Student: The target is a DUF4116 domain-containing protein from Clostridioides difficile, with this sequence: MKWDEVNFTKEQINNLYLEAVKQNGLALRYVKKQTEEICLESVRNNGLALEYIKEQTPKLCLEAVRQNGLALNYSQYKTEEICLEAVKQNGLALRYVKKQTDEICLEAVKQNPQALEFVY

The starting nanobody, numbered sequentially like the target, is: QVQLQESGGGLVQAGGSLRLSCAASGSVFNIKFMGWYRQAPGKQREFVAISIGTLYYEAGSVKGRFTISRDNAKNTVYLQMNSLEPEDTAVYYCNVKLRGRSYWGQGTQVTVSA

Folding the sequences together gives this model.
């Protein structure tokens, strides 16, 4: 049993983690109880924190790829909307799109012509 | 296998026009993705325009002056280049993306004199 978990209330622990992820979104990897608020602040700080979210939602995935399109690699939800936002943020996220529509490919290439290497 | 042949390049004075063509041949089946790139001496290859299905996009540096089009029956893509400037001088390459593989033409020289 860790020292800090024995000596703090659930509310105190939540506030400590919330402050930690506001400073560094990847601190989410140390959070045992991931509330929606903590997850949301984490991916707003660093979209790649999506990798550490235990229960992803479409909302969290969308926020993550808006911060960093390459977070699409870790997204359990790859809807057309999430993929479009990912490639608009970073065209190379096309690498992680499974269903490549014409619109997704175009937006990726508009953002970064090198995304053409991932069109299939 | 896919082979690409560009044509239509040449020498033109500033303000002039050229129309480039690129014909795809070989194992060409339902080509969705056709485009144009260019490379000036000593510079990196630069995106110019792309056709994806029914969608088209021209790079900002050439938008309004260049227009991409295609004839799917001939598997041919065109680049209409108007209001040419000396900075447009480059070798222009046709590109096709088919089933994850990129195919490139040999290039056609465009030279714009002042």
């Amino acid at each position: 049993m860790k020292w800090d978990e024995v000596n703090f209330t659930k509310e105190q622990i939540n506030n400590l983690y919330l402050e930690a992820v506001k400073q560094n979104g990847l601190a989410l990897r140390y959070v045992k109880k991931q509330t929606e608020e903590i997850c949301l602040e984490s991916v707003r700080n660093n979209g790649l924190a999506l990798e550490y979210i235990k229960e992803q939602t479409p909302k969290l995935c969308l926020e993550a790829v808006r911060q960093n399109g390459l977070a699409l690699n870790y997204s359990q939800y790859k809807t057309e909307e999430i993929c479009l936002e990912a490639v608009k943020q970073n065209g190379l996220a096309l690498r992680y799109v499974k269903k490549q529509t014409d619109e997704i490919c175009l937006e990726a290439v508009k953002q970064n012509p090198q995304a053409l290497e991932f069109v299939y | 296998q896919v082979q690409l042949q560009e044509s239509g390049g040449g020498l033109v004075q500033a303000g002039g026009s050229l129309r480039l063509s690129c014909a795809a041949s070989g194992s060409v089946f339902n080509i969705k993705f056709m485009g144009w790139y260019r490379q000036a001496p000593g510079k990196q290859r630069e995106f110019v325009a792309i056709s994806i299905g029914t969608l088209y996009y021209e790079a900002g540096s050439v938008k309004g002056r260049f227009t991409i089009s295609r004839d799917n029956a001939k598997n041919t893509v065109y680049l209409q280049m108007n209001s040419l400037e000396p900075e447009d001088t480059a070798v222009y390459y046709c590109n096709v993306k088919l089933r994850g593989r990129s195919y490139w033409g040999q290039g056609t020289q465009v030279t714009v004199s002042a």

Tutor: All the structures and mutation effects here come from computer predictions, not measurements.

Student: What does T54S, in the binder's CDR2, do?

Tutor: It is predicted to leave binding about the same. Neither threonine nor serine makes lasting contact with the target, so the lost methyl group probably matters little. The starting design stays.

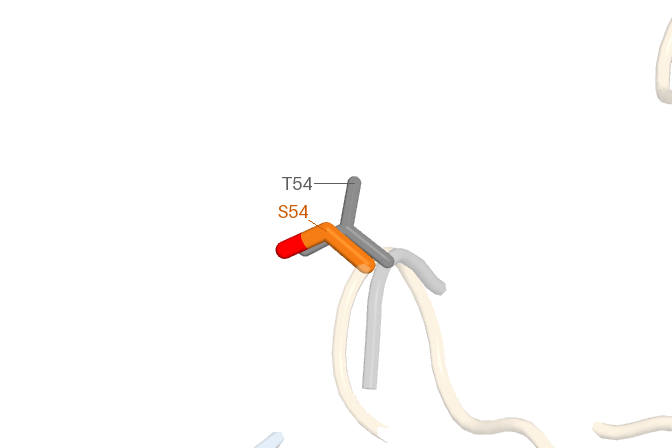
T54S, with no target residue near enough to draw; close-ups show old side chains in gray, new ones in orange and target residues in blue. Throughout, dashed lines are the polar contacts of just the one model drawn; the discussion ignores those that don't recur across predictions.

Student: And F33W, in CDR1?

Tutor: That is predicted to be harmless but no help, so it is not kept. Phe33 rests against the target's Leu116 and Val119, and the larger tryptophan also reaches Cys105 and Val109. Meanwhile, the binder's Lys97 loses its hydrogen bond to the target's Glu117 backbone, which may offset the added packing.

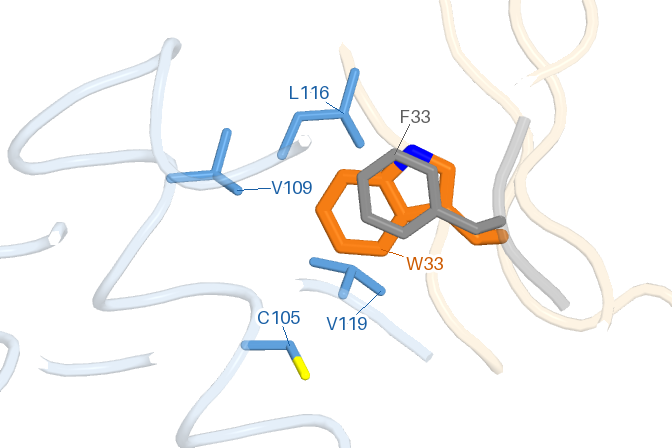
F33W with the target's Cys105, Val109, Leu116 and Val119.

Student: What about I52D, L55R and Y57N together in CDR2?

Tutor: This variant is predicted to weaken binding greatly. In the starting design, Ile52 lies against the target's Asp102, Cys105 and Leu106, Leu55 against Asp102, Glu103 and Leu106, and Tyr57 against Leu106 and Lys110. The variant cannot be placed reliably, so its contacts are unknown. Polar groups probably cover Leu106 poorly, and Asp52 might repel Asp102, but the effects cannot be separated.

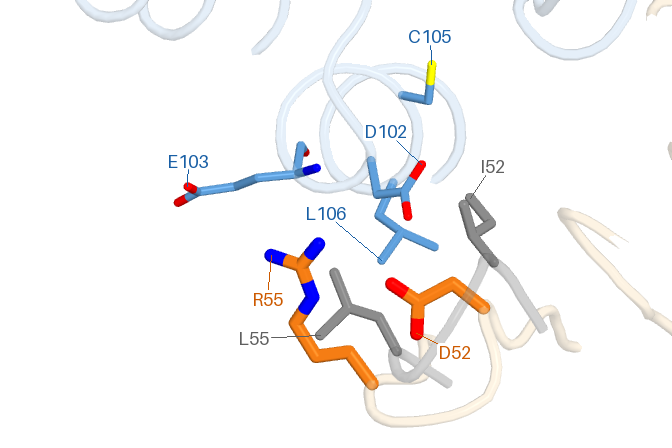
L55R and I52D with the target's Asp102, Glu103, Cys105 and Leu106.

Student: How do F33V, I50L and Y57N fare?

Tutor: They are predicted to impair binding, and the variant has no dependable bound position. It shrinks Phe33 and reshapes CDR2's Ile50, which only grazes the target's Leu106, Val109 and Leu116. It also removes Tyr57's ring from Leu106 and Lys110. That is a plausible cause, though the other mutations could contribute.

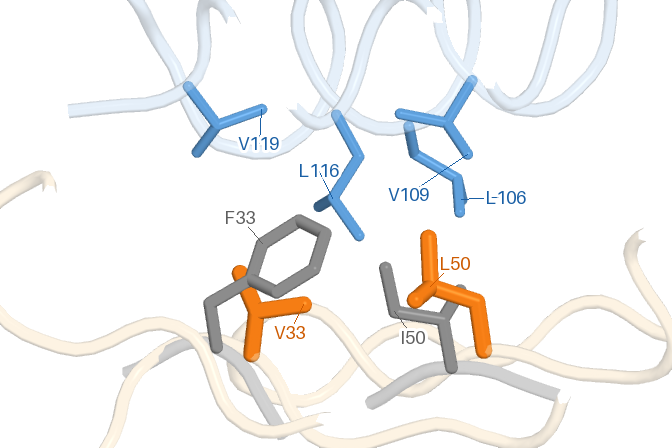
F33V and I50L with the target's Leu106, Val109, Leu116 and Val119.

Student: What happens with K32R in CDR1, Y56T in CDR2 and R99G in CDR3?

Tutor: Together they are predicted to strengthen binding, making this the best design so far. Lys32 forms a salt bridge with the target's Asp102. Arginine keeps it and adds hydrogen bonds to the backbone of Gln100, Thr101 and Tyr120, which suits its broad, donor-rich tip. The binder's Ile50 also settles against the target's Val109. Positions 56 and 99 have no persistent contact before or after, so K32R is the likeliest explanation, although it is not isolated. All three carry forward.

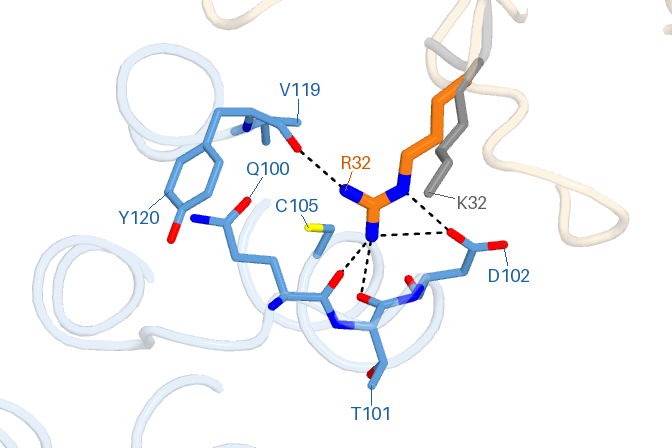
K32R with the target's Gln100, Thr101, Asp102, Cys105, Val119 and Tyr120.

Student: What does F29E in CDR1 do to that design?

Tutor: Predicted binding hardly moves, so Phe29 stays. Neither the ring nor the acid engages the target. The binder's framework residue Phe47 loses its contact with the target's Val109, apparently at little cost.

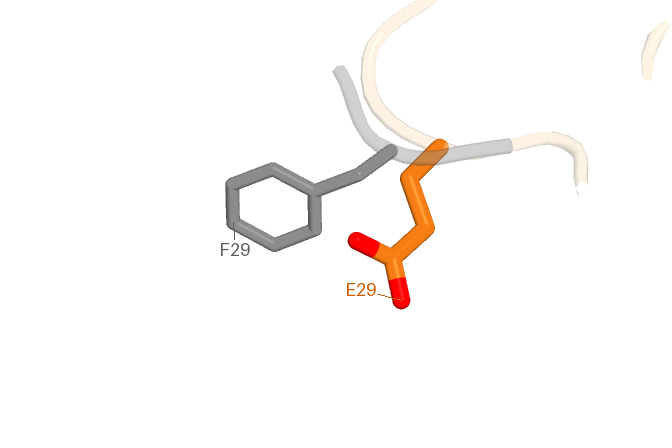
F29E, with no target residue near enough to draw.

Student: How about N30G in CDR1, with R101V and S102G in CDR3?

Tutor: The combination is predicted to be neutral and is left behind. None of these binder positions holds a stable contact in either form. Arg32 loses its hydrogen bond to the target's Gln100 backbone, which suggests that this particular bond is dispensable.

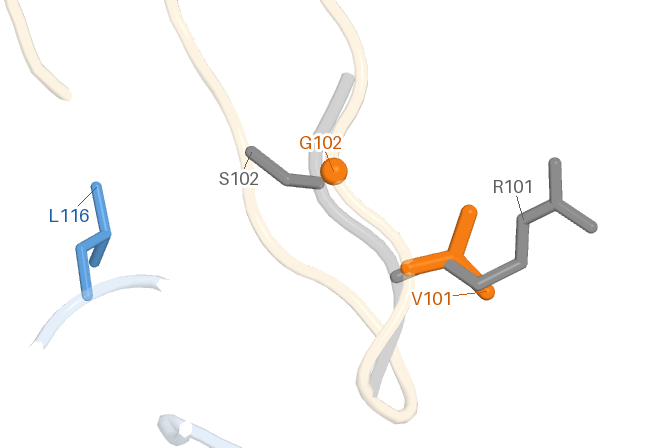
S102G and R101V with the target's Leu116.

Student: And G53Y and L55F in CDR2, with N95K in CDR3?

Tutor: They are predicted to be very harmful. Beforehand, Gly53 just brushes the target's Asp102, Asn95 brushes Leu116, and Leu55 fits against Asp102, Glu103 and Leu106. No trustworthy bound arrangement emerges afterward. The new rings might crowd the helix carrying Asp102, or lysine might bring charge too near the nonpolar Leu116.

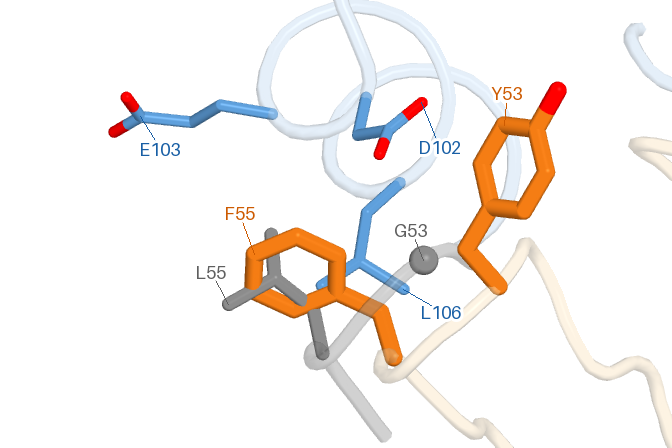
L55F and G53Y with the target's Asp102, Glu103 and Leu106.

Student: What does T54S do now that Arg32 is present?

Tutor: It is again predicted to make no real difference. Serine just reaches the target's Asp102, where threonine has no regular contact, but the touch seems too light to matter. Thr54 stays.

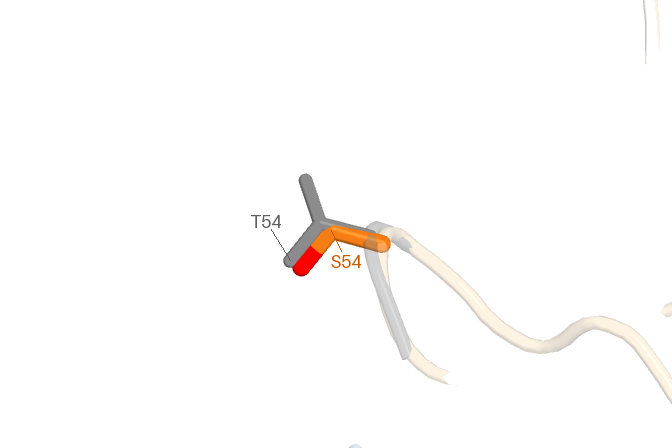
T54S, with no target residue near enough to draw.

Student: What about F33A?

Tutor: It is predicted to improve binding greatly, and this becomes the best design so far. By this stage Phe33 only skims the target's Leu116, and alanine makes no lasting contact, so the contacts do not explain the gain. Perhaps removing a little-used ring lets neighboring residues seat more easily. Simple crowding is an incomplete account, though, since tryptophan is tolerated in the starting design. Valine appears only alongside other mutations, so it cannot settle the question.

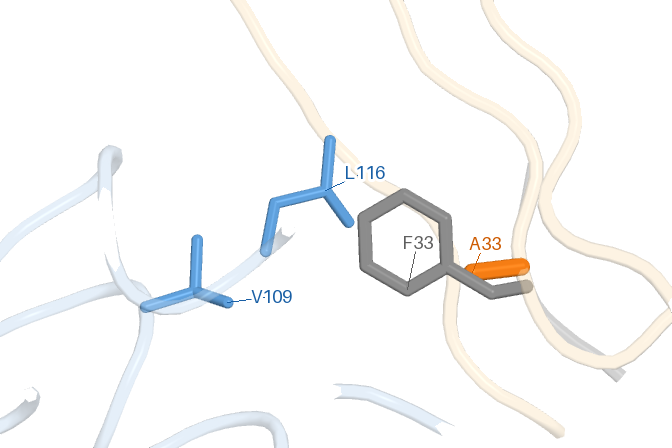
F33A with the target's Val109 and Leu116.

Student: With Ala33 carried forward, what do N30G, T54S and CDR3's L98R do?

Tutor: They are predicted to be harmless, without any gain, and are not kept. Old and new residues alike lack sustained contact with the target, which probably explains why even an added charge is tolerated.

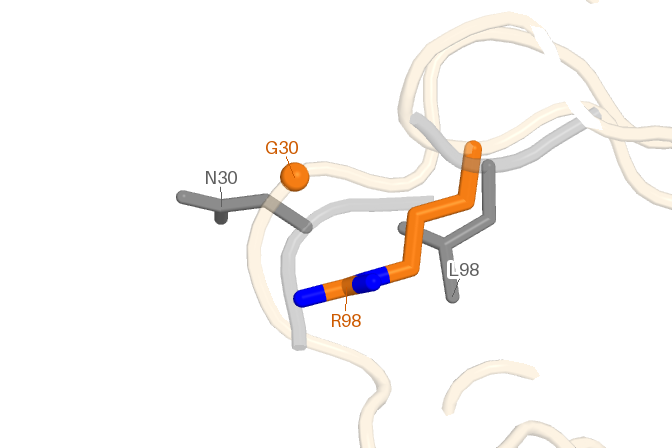
N30G and L98R, with no target residue near enough to draw.

Student: What comes of R32T, G53H and L55G?

Tutor: These are predicted to impair binding severely. Thr32 lies against the target's Val119 and Tyr120 and keeps the hydrogen bond to Tyr120's backbone, but loses the Asp102 salt bridge and the Thr101 backbone bond. His53 presses against Asp102 and hydrogen-bonds to it, while Gly55 retains only a faint touch on Leu106. The binder's Tyr57 also loses Leu106, and Ile50 trades Val109 for Leu116. The new contacts apparently cannot make up for the lost charge pair and nonpolar cover.

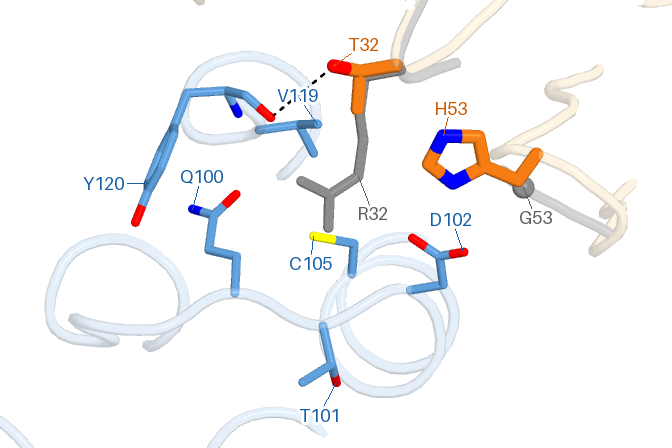
R32T and G53H with the target's Gln100, Thr101, Asp102, Cys105, Val119 and Tyr120.

Student: And R32I with Y57R and CDR3's G100I?

Tutor: That variant is predicted to weaken binding sharply, and its placement is too uncertain to read contacts from. Isoleucine cannot make Arg32's salt bridge or side-chain hydrogen bonds. Arg57 would put positive charge where tyrosine meets the target's Leu106 and Lys110, and Ile100 adds bulk where glycine skims Val119 and Tyr120. Any of these could contribute.

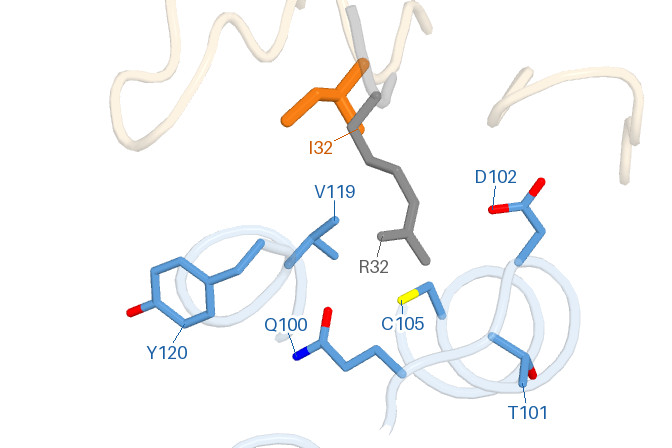
R32I with the target's Gln100, Thr101, Asp102, Cys105, Val119 and Tyr120.

Student: How does F29E fare with Ala33 in place?

Tutor: No appreciable change in binding is predicted. Position 29 still stays clear of the target with either side chain, and phenylalanine is retained.

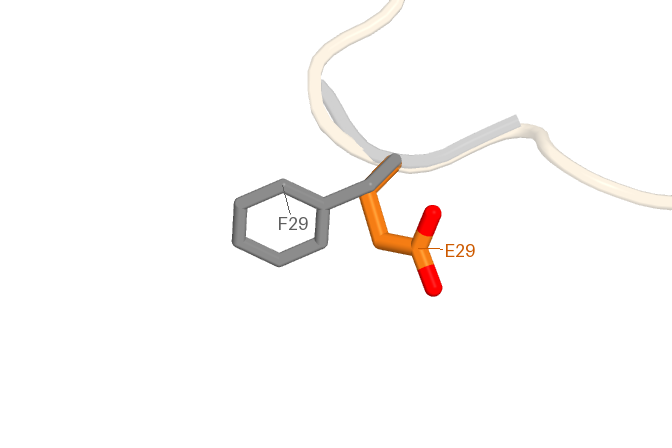
F29E, with no target residue near enough to draw.

Student: What about L55K, N95V and G99M?

Tutor: Overall they are predicted to leave binding much as it is, so they are not adopted. Lys55 keeps leucine's contacts with the target's Glu103 and Leu106, plausibly through its long carbon chain, but loses Asp102. Val95 sits more firmly against Leu116 than asparagine does, and Met99, like glycine, only brushes Tyr120. Elsewhere, the binder's framework Tyr37 gains a hydrogen bond to the target's Pro113 backbone, while Ile50 loses Val109 and Tyr57 loses Leu106. Gains and losses may cancel.

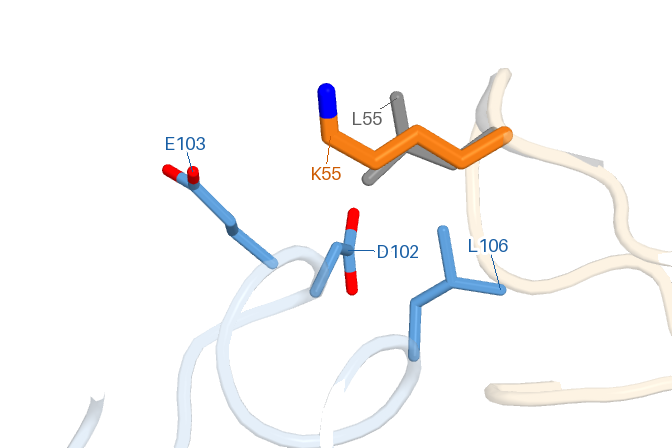
L55K with the target's Asp102, Glu103 and Leu106.

Student: What does R32N do alone?

Tutor: It is predicted to weaken binding, so arginine stays. The shorter, neutral asparagine still hydrogen-bonds to the target's Tyr120 backbone but loses the Thr101 bond and the Asp102 salt bridge. As a single mutation, this is the clearest evidence that reach and positive charge matter here, although it does not distinguish between them.

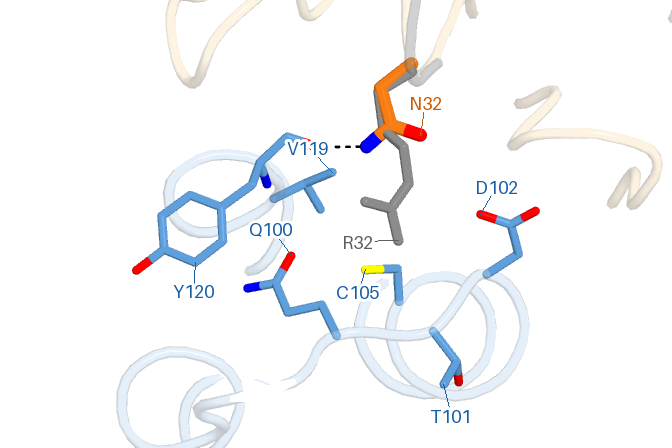
R32N with the target's Gln100, Thr101, Asp102, Cys105, Val119 and Tyr120.

Student: Which design is best overall?

Tutor: The one carrying K32R, F33A, Y56T and R99G. It is predicted to bind much more strongly than the starting design, with moderate confidence in the modelled interface. Its sequence is: QVQLQESGGGLVQAGGSLRLSCAASGSVFNIRAMGWYRQAPGKQREFVAISIGTLTYEAGSVKGRFTISRDNAKNTVYLQMNSLEPEDTAVYYCNVKLGGRSYWGQGTQVTVSA

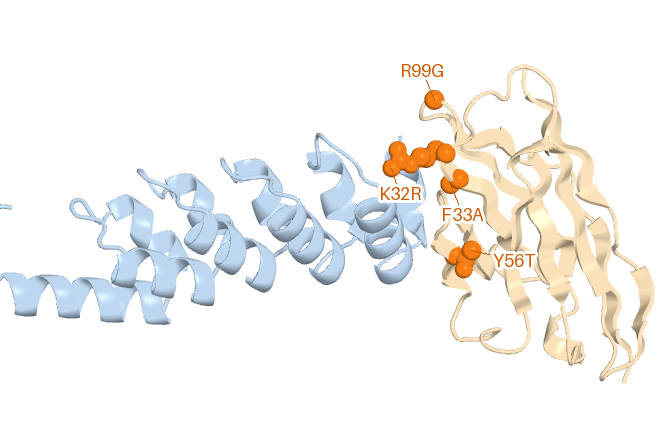
The final complex, with the target in pale blue, the binder in pale orange and side chains that differ from the start as orange spheres.

Student: So what does this target want from a binder?

Tutor: The predictions favor a long, positive side chain at binder position 32, with arginine pairing with the target's Asp102 and hydrogen-bonding to the backbone of Thr101 and Tyr120. Next door at 33 they favor alanine over phenylalanine, for reasons that remain unclear.

They also favor nonpolar cover for the target's helices. The binder's Ile52, Leu55 and Tyr57 surround Leu106, although lysine at 55 is tolerated in one combination. Phe47 and Ile50 meet Val109, and Phe47 also meets Pro113. Tyr37 lies against Leu116, while Lys97 rests on Leu116 and Val119 and hydrogen-bonds to their backbone. The roles of these last four binder residues are inferred mainly from their contacts.

Mutations at binder positions 29, 30, 54, 98, 101 and 102 offer little. The predictions argue against short, neutral residues at 32 and, less certainly because those mutations come in groups, against stripping CDR2 of its nonpolar side chains, replacing Tyr57 or putting a bulky ring at 53.